# Substitutions in a minibinder against an Ancylobacter phage tail assembly protein

Target, a phage tail assembly protein from Ancylobacter: MTTITFSRSTTAFGEEVQEVELREPTGAEIRRIGLPFMSLPSGAIDFDMDRVAQYAVLLAKPALTPMAVDKLGGGDLIRLAVGLAPFFGDSTIPPTS

Starting binder: SQAEAVMRGFRDTMISMFKRMVRDEDSDDPDAYDLNEQMWQDFQKMVDALTAMFLRPRLRQLGVSEAEINRFVAELKAELERLKREVEAAQNN

Backbone model:
Amino acid sequence: MTTITFSRSTTAFGEEVQEVELREPTGAEIRRIGLPFMSLPSGAIDFDMDRVAQYAVLLAKPALTPMAVDKLGGGDLIRLAVGLAPFFGDSTIPPTS
Amino acid sequence: SQAEAVMRGFRDTMISMFKRMVRDEDSDDPDAYDLNEQMWQDFQKMVDALTAMFLRPRLRQLGVSEAEINRFVAELKAELERLKREVEAAQNN
């Protein structure tokens, strides 16, 4: 669980929301949506904001709608992207059998 | 070189993301910041994840030594730490 606090509130289901917790996505959800970022030839990292929004709607508590995410500013979208990234980067897993 | 370009692109993205993340967009003051410890910890975890997923493999493919990769990553993290301290100082003024 990761807590994201927005600099401005948004509205979902008639309620003002300024802070959400994001749960970890399941493997099935990751297969369906895909990675929310990619490396460009330049070395820059490009975020797929459509996928960031899809994860936010799927994972947030209290729940967000697509419209609630659409109302967020660019900085708040970046905060969501930052909170999501650790869910995808734990590739140092020591395998067991 | 291509390796240097990749390093610059990655660094510039991390710095840009940090600056965008810490802006207090609800404030009329363009120098207003809103950074807390959780945000900093999440950002560090993101940098670690993206470094492992994209940067290290790309630099290895380009023939950069592990020592040089480690030096770049350390320098980037030091730069981000400096920015974090600058933001914290600005928040306290």
């Amino acid at each position: 669980m990761t807590t994201i606090t927005f600099s401005r509130s948004t509205t979902a289901f008639g309620e003002e929301v300024q802070e959400v917790e994001l749960r970890e996505p399941t493997g099935a959800e990751i297969r369906r949506i895909g990675l929310p970022f990619m490396s460009l030839p330049s070395g820059a990292i490009d975020f797929d904001m459509d996928r960031v929004a899809q994860y936010a709607v799927l994972l947030a508590k209290p729940a967000l709608t697509p419209m609630a995410v659409d109302k967020l500013g660019g900085g708040d979208l970046i905060r969501l992207a930052v909170g999501l990234a650790p869910f995808f980067g734990d590739s140092t897993i020591p395998p067991t059998s | 070189s291509q390796a240097e370009a990749v390093m610059r692109g990655f660094r510039d993205t991390m710095i840009s993301m940090f600056k965008r993340m810490v802006r207090d967009e609800d404030s009329d003051d363009p120098d207003a910041y809103d950074l807390n410890e959780q945000m900093w910890q999440d950002f560090q975890k993101m940098v670690d994840a993206l470094t492992a997923m994209f940067l290290r493999p790309r630099l290895r493919q380009l023939g950069v030594s592990e020592a040089e990769i480690n030096r770049f990553v350390a320098e980037l993290k030091a730069e981000l730490e400096r920015l974090k301290r600058e933001v914290e100082a600005a928040q306290n003024n």

All structures and binding outcomes here are computed from models rather than measured.

## 1. G9R + M53F

Binder Gly9, in helix 1, grazes target Ser42, Gly43 and Ala44, while Met53, in helix 2, lies against target Phe37 and Phe88. In a phrase, the prediction for G9R + M53F is far worse, and the starting sequence remains the working design.

Arg9 presses onto target residues 42–44, and Phe53 trades the aromatic partners for target Pro95. Binder Phe10 and Thr13 lose their hydrogen bonds to the backbone of target Gly43 and Ile45. Arginine may wedge helix 1 away from that strand, though either substitution could be responsible.

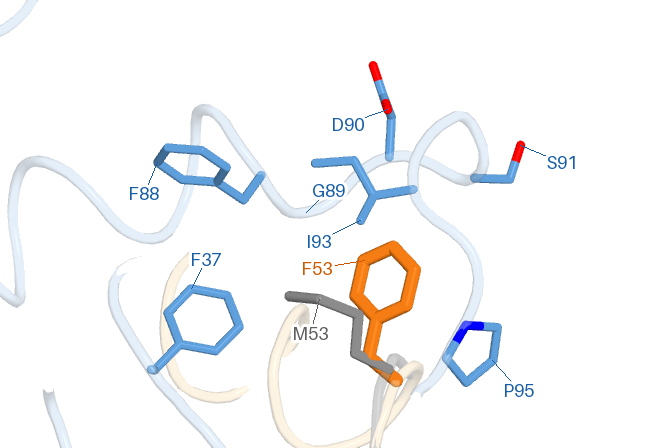
M53F near target Phe37, Phe88 and Pro95, with the old side chain gray, the new one orange and target residues blue. Only one of the repeated predictions is pictured each time, with dashes for its possible hydrogen bonds; the discussion ignores those that don't recur across predictions.

## 2. M17A

Binder Met17, in helix 1, rests on target Phe47. For M17A, predicted binding is higher, and this becomes the working design.

Alanine still reaches Phe47. Binder Met46 now touches that ring too, and Met14 meets target Ile45, although Met53 leaves target Phe37. A methyl group probably suffices here, letting the surrounding side chains settle against the target.

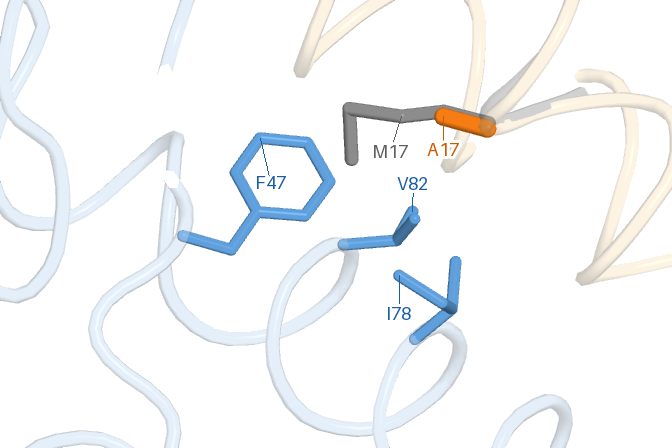
M17A with target Phe47, Ile78 and Val82.

## 3. E25D + L50Y

Binder Glu25, in the loop, touches target Gly73, hydrogen-bonds with Arg8 and the Gly75 backbone, and sits near the like charge of Asp76. Binder Leu50, in helix 2, contacts target Phe37. Together, the substitutions are a large predicted setback and are dropped.

Asp25 keeps the Gly75 bond and the unfavorable neighbor but loses Arg8 and Gly73. Tyr50 spreads across target Phe37, Ile45, Phe47 and Ala85. Shorter reach in the loop or a bulky, polar-tipped ring in a hydrophobic patch could each explain the result.

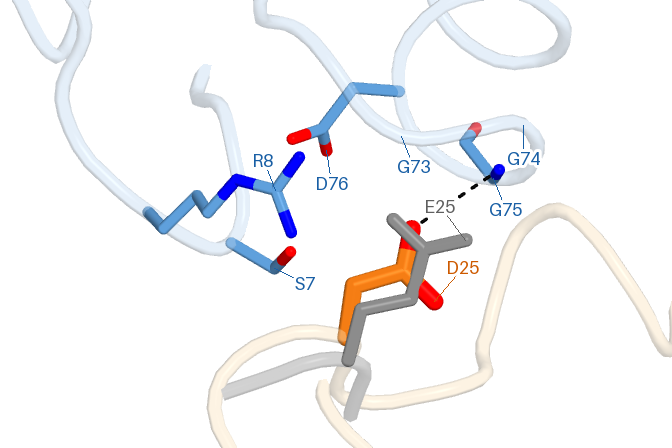
E25D with target Arg8, Gly73, Gly75 and Asp76.

## 4. D26N

Binder Asp26, in the loop, leans against target Arg8. In a word, the prediction for D26N is neutral, so the working design stays.

Asn26 only brushes target Ser7 and Arg8, and binder Glu25 loses its hydrogen bond to Arg8. Neither that bond nor the charge at position 26 seems to contribute much.

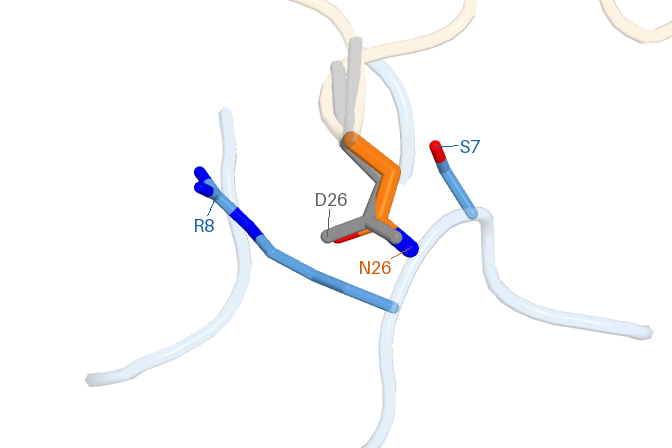
D26N beside target Ser7 and Arg8.

## 5. M39D + R58Q

In binder helix 2, Met39 lies along target Arg79, and Arg58 hydrogen-bonds to the backbone of target Pro41. For M39D + R58Q, predicted binding holds steady, and neither is kept.

Asp39 forms a salt bridge with Arg79 while binder Asp34 loses its own, so one carboxylate may simply replace another. Gln58 hydrogen-bonds to target Ser39 and the backbone of Leu40 and Pro41, apparently covering for the arginine.

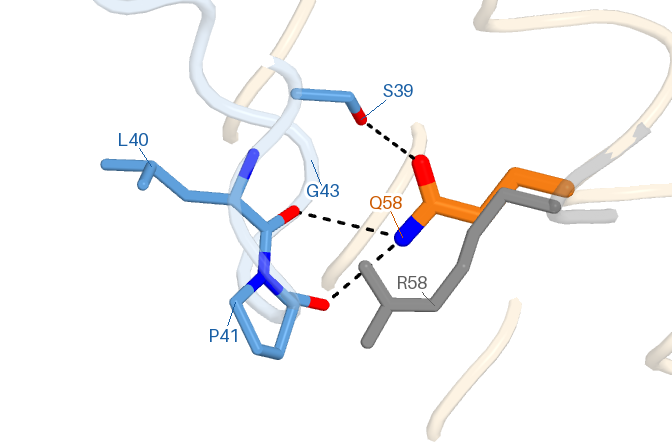
R58Q with target Ser39, Leu40 and Pro41.

## 6. A5E + M46A

Binder Ala5, early in helix 1, hardly reaches target Ser42, whereas Met46, in helix 2, contacts target Phe47, Val82 and Ala85. Introduced into this binder, A5E + M46A is a predicted improvement, and both substitutions join M17A in the working design.

Glu5 settles against Ser42, and Ala46 keeps only Val82. Trimming another methionine may let the helix sit more comfortably, but the glutamate could also contribute, and the pair cannot be separated here.

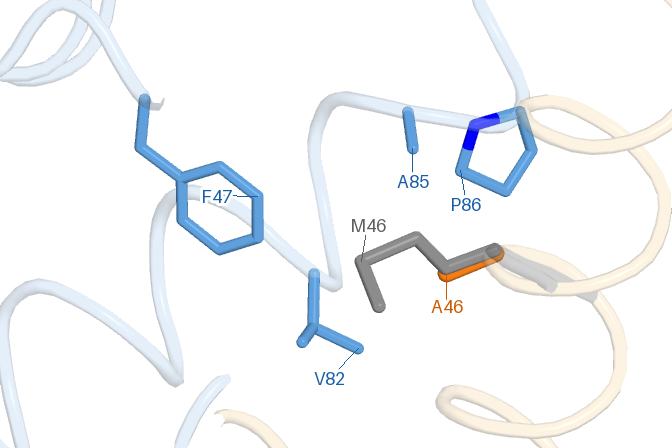
M46A with target Phe47, Val82 and Ala85.

## 7. T13F

Binder Thr13, in helix 1, touches target Ile45 and hydrogen-bonds to its backbone. My one-word summary of the T13F prediction is worse, so threonine stays.

The ring covers target Ala44, Ile45 and Phe47 but has no hydroxyl for that bond. Binder Phe10 also loses its backbone bond to target Gly43, and Ala17 parts from target Phe47. The added bulk probably holds helix 1 off the strand.

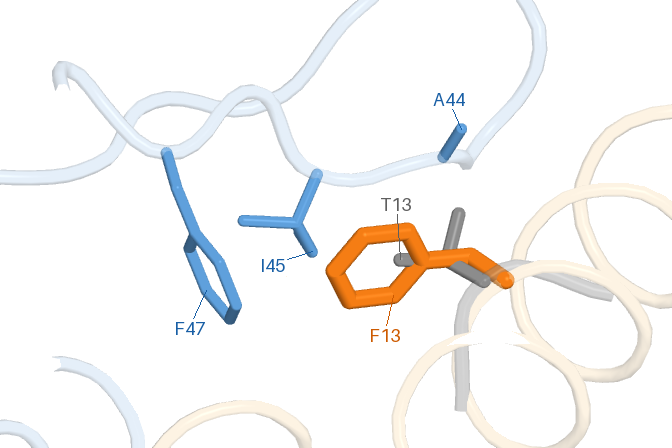
T13F against target Ala44, Ile45 and Phe47.

## 8. D26N + R58Q

Binder Asp26 sits against target Arg8, and Arg58 now touches target Pro41 and bonds to the backbone of Leu40 and Pro41. With both replaced, predicted binding is about level, and the working design stands.

Asn26 finds the backbone of target Ser7, and Gln58 preserves the arginine's backbone bonds, while binder Arg23 loses its bond to target Arg79. Hydrogen bonding at position 58 appears not to need a positive charge.

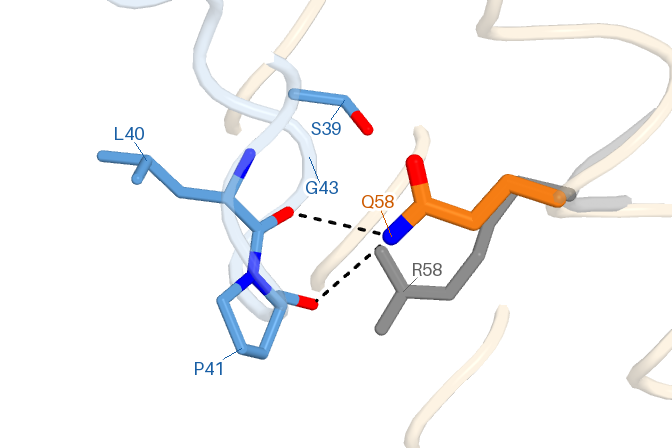
R58Q beside target Leu40 and Pro41.

## 9. E5R

Binder Glu5 rests against target Ser42. Reversing its charge is a neutral change for predicted binding and is not carried forward.

Arg5 makes only glancing contact with Ser42. This tolerance hints that M46A mattered more in variant 6, though that substitution is never tested alone.

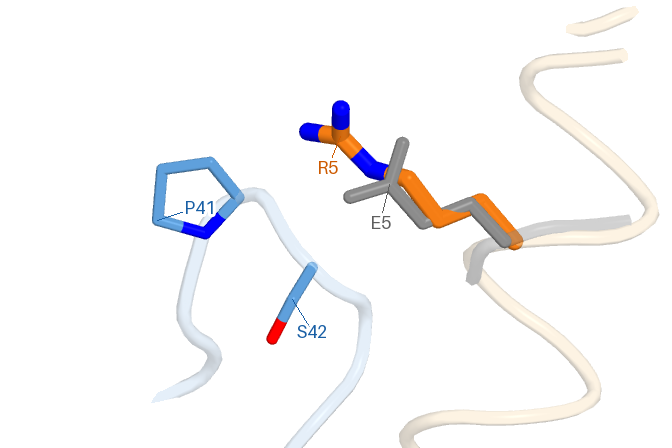
E5R near target Pro41 and Ser42.

## 10. R20A

Binder Arg20, in helix 1, only skims target Gly74, Gly75 and Ile78 in the working design. The prediction for R20A comes down to one word, neutral, and arginine stays.

Ala20 nestles against Ile78, and binder Glu25 gains a hydrogen bond to the target Gly74 backbone. The long, charged side chain seems dispensable.

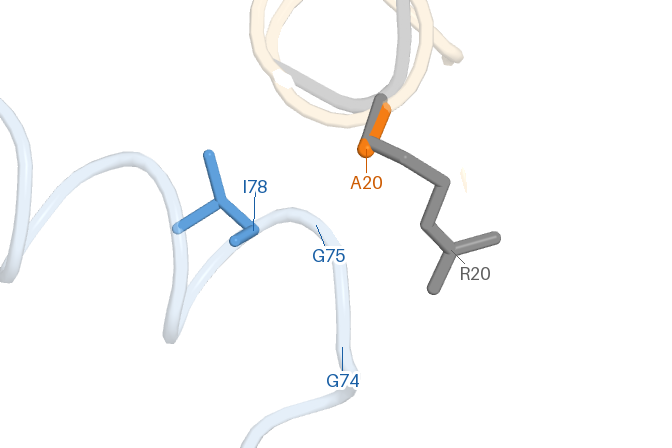
R20A with target Gly74, Gly75 and Ile78.

## 11. M21L

Binder Met21, in helix 1, contacts target Arg79 and Val82, and its backbone hydrogen-bonds to Arg79. For M21L, predicted binding is lower, so the variant is set aside.

Leu21 retains all of this and adds target Ile78, so the contacts do not explain the decline. Perhaps branched leucine fits less easily than flexible methionine.

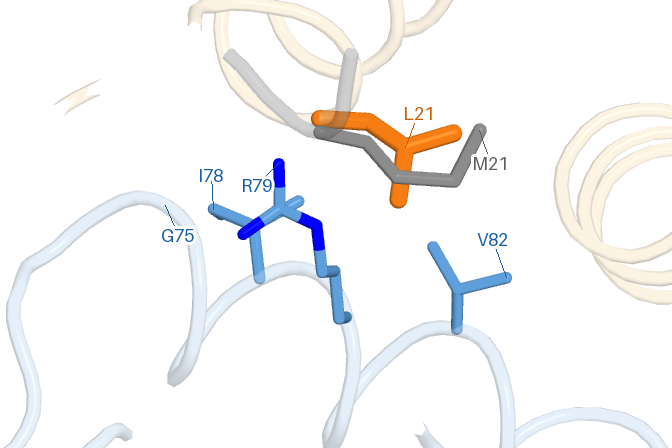
M21L among target Ile78, Arg79 and Val82.

## 12. D34Y

Binder Asp34, in the loop, forms a salt bridge with target Arg79. D34Y is a major setback for predicted binding, and aspartate is retained.

Tyr34 finds no lasting partner on the target, and binder Met21 no longer lies against Arg79. A new salt bridge from binder Asp26 to target Arg8 does not compensate. The carboxylate probably both balances Arg79 and positions it for its other contacts.

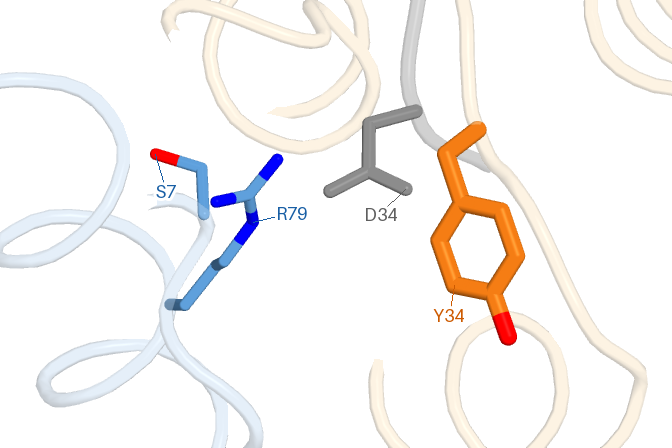
D34Y with target Ser7 and Arg79.

## 13. E5R + A17M

Binder Glu5 touches target Ser42, and Ala17 touches target Phe47. Summed up in a word, the prediction for E5R + A17M is worse, and the working design is unchanged.

Arg5 again just grazes Ser42, while Met17 reaches target Phe47 and Val82. Since E5R alone is neutral, the restored methionine is the likely cause. As in variant 2, the smaller residue seems to fit better.

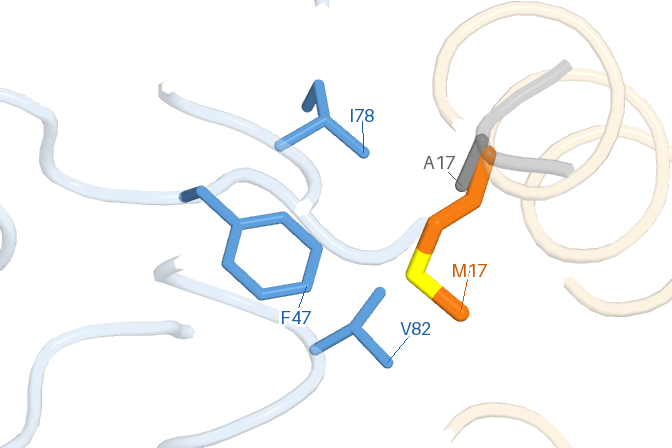
A17M with target Phe47, Ile78 and Val82.

## 14. V6A

Binder Val6, in helix 1, sits over target Gly43. For V6A, predicted binding is essentially unchanged, and valine stays.

Ala6 only brushes target Ser42 and Gly43, while binder Phe54 picks up target Met38. The valine contact is probably peripheral.

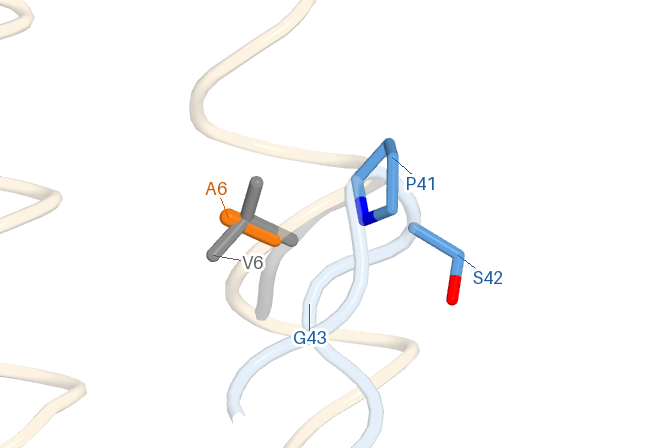
V6A near target Pro41, Ser42 and Gly43.

## 15. E5D + F43L

Binder Glu5 meets target Ser42, and Phe43, in helix 2, rests on target Val82. In this binder, E5D + F43L is a predicted setback and is discarded.

Asp5 scarcely reaches Ser42, and Leu43 still contacts Val82. The binder loop shifts its contacts: Asp26 forms a salt bridge with target Arg8, but Glu25 leaves target Gly73 and Asp34 loses target Arg79. Given the tolerance for arginine at position 5, I suspect the Phe43 ring helps support the loop, though F43L is not isolated.

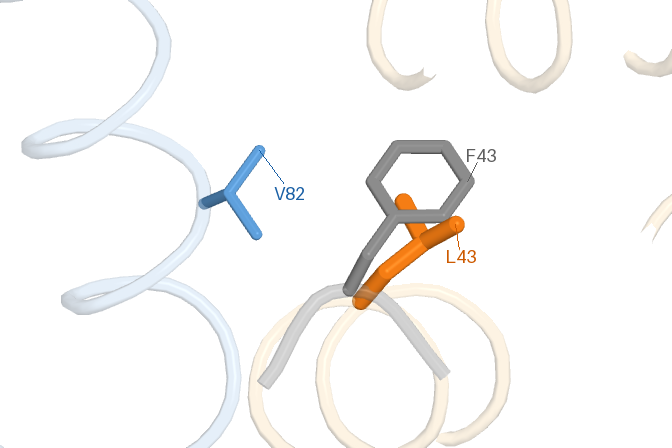
F43L beside target Val82.

## 16. R20E

Binder Arg20 lies at the fringe of target Gly74, Gly75 and Ile78. Neutral is the word for the R20E prediction, and the working design remains.

Like alanine, Glu20 contacts Ile78, and binder Glu25 again bonds to target Gly74. Binder Lys45 slips off target Pro86. With positive, negative and small side chains comparable, position 20 seems indifferent to charge.

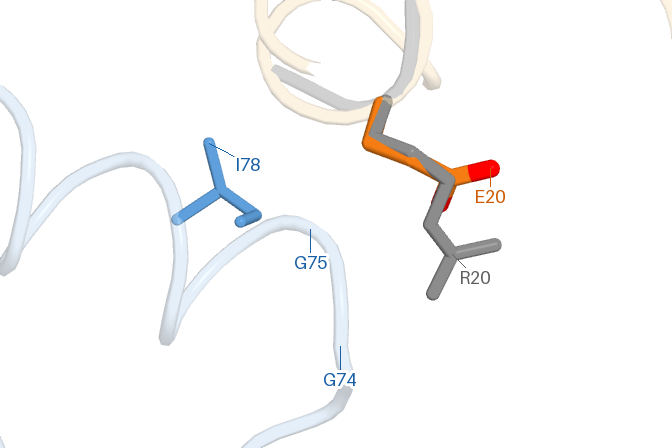
R20E with target Gly74, Gly75 and Ile78.

## 17. T13Y + R23E

Binder Thr13 touches and hydrogen-bonds to target Ile45, while the backbone of Arg23, in the loop, bonds to target Arg79. For T13Y + R23E, predicted binding is much lower, and neither is adopted.

Tyr13 covers target Ala44, Ile45 and Phe47 and keeps a bond to the Ile45 backbone, yet binder Ala17 loses Phe47, as it does with T13F. That again suggests excess bulk. Glu23 makes little contact with Arg79, and binder Asp34 loses its salt bridge, so both substitutions may contribute.

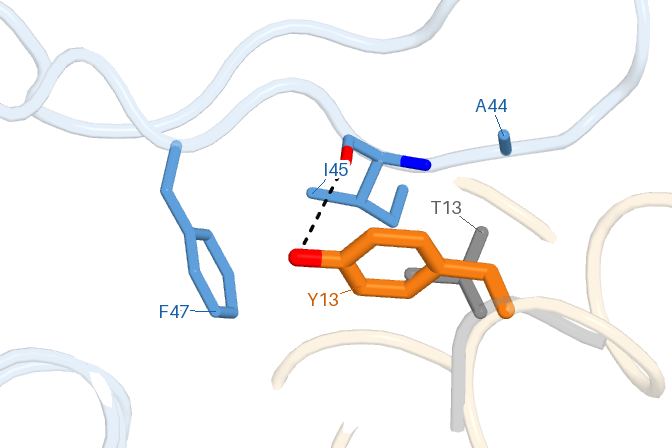
T13Y against target Ala44, Ile45 and Phe47.

## The resulting design

The best design overall is variant 6, carrying A5E + M17A + M46A. It is predicted to bind better than the starting sequence, and its modelled interface is confident.

Final binder: SQAEEVMRGFRDTMISAFKRMVRDEDSDDPDAYDLNEQMWQDFQKAVDALTAMFLRPRLRQLGVSEAEINRFVAELKAELERLKREVEAAQNN

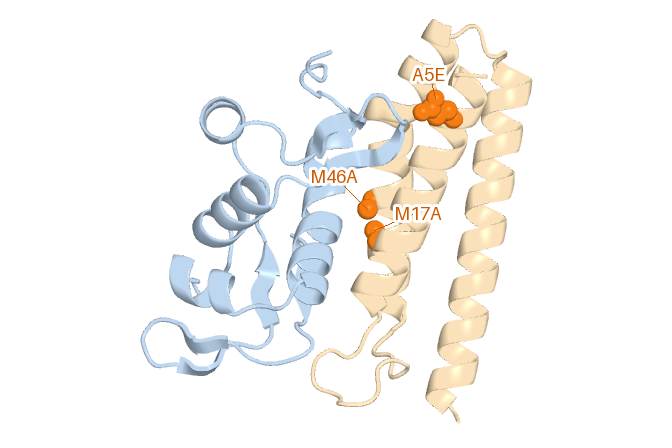
The final complex, with the target pale blue, the binder pale orange and side chains that differ from the start as orange spheres.

## What this target wants

The predictions favor a binder that sits close to the target strand from Gly43 to Phe47, hydrogen-bonding through the Phe10 backbone and a compact Thr13. They favor alanine at binder position 17 and, less certainly, at 46. Binder Leu50, Met53 and Phe54 cover the hydrophobic surface around target Phe37, Ile45 and Phe88, while Met21 and Phe43 meet target Val82.

Target Arg79 appears to want a carboxylate, supplied by binder Asp34 or possibly Asp39, alongside backbone bonds from binder residues 21 and 23. Binder position 58 suits a hydrogen-bond donor, either arginine or glutamine, and positions 5, 6, 20 and 26 tolerate at least some change.

The models argue against aromatic rings at binder position 13, methionine at 17, leucine at 21 and leaving target Arg79 without an acidic partner. Larger residues at binder positions 9, 50 and 53 are suspect too, although tested only in pairs. Against this target, a side chain that touches more is often predicted to bind less well.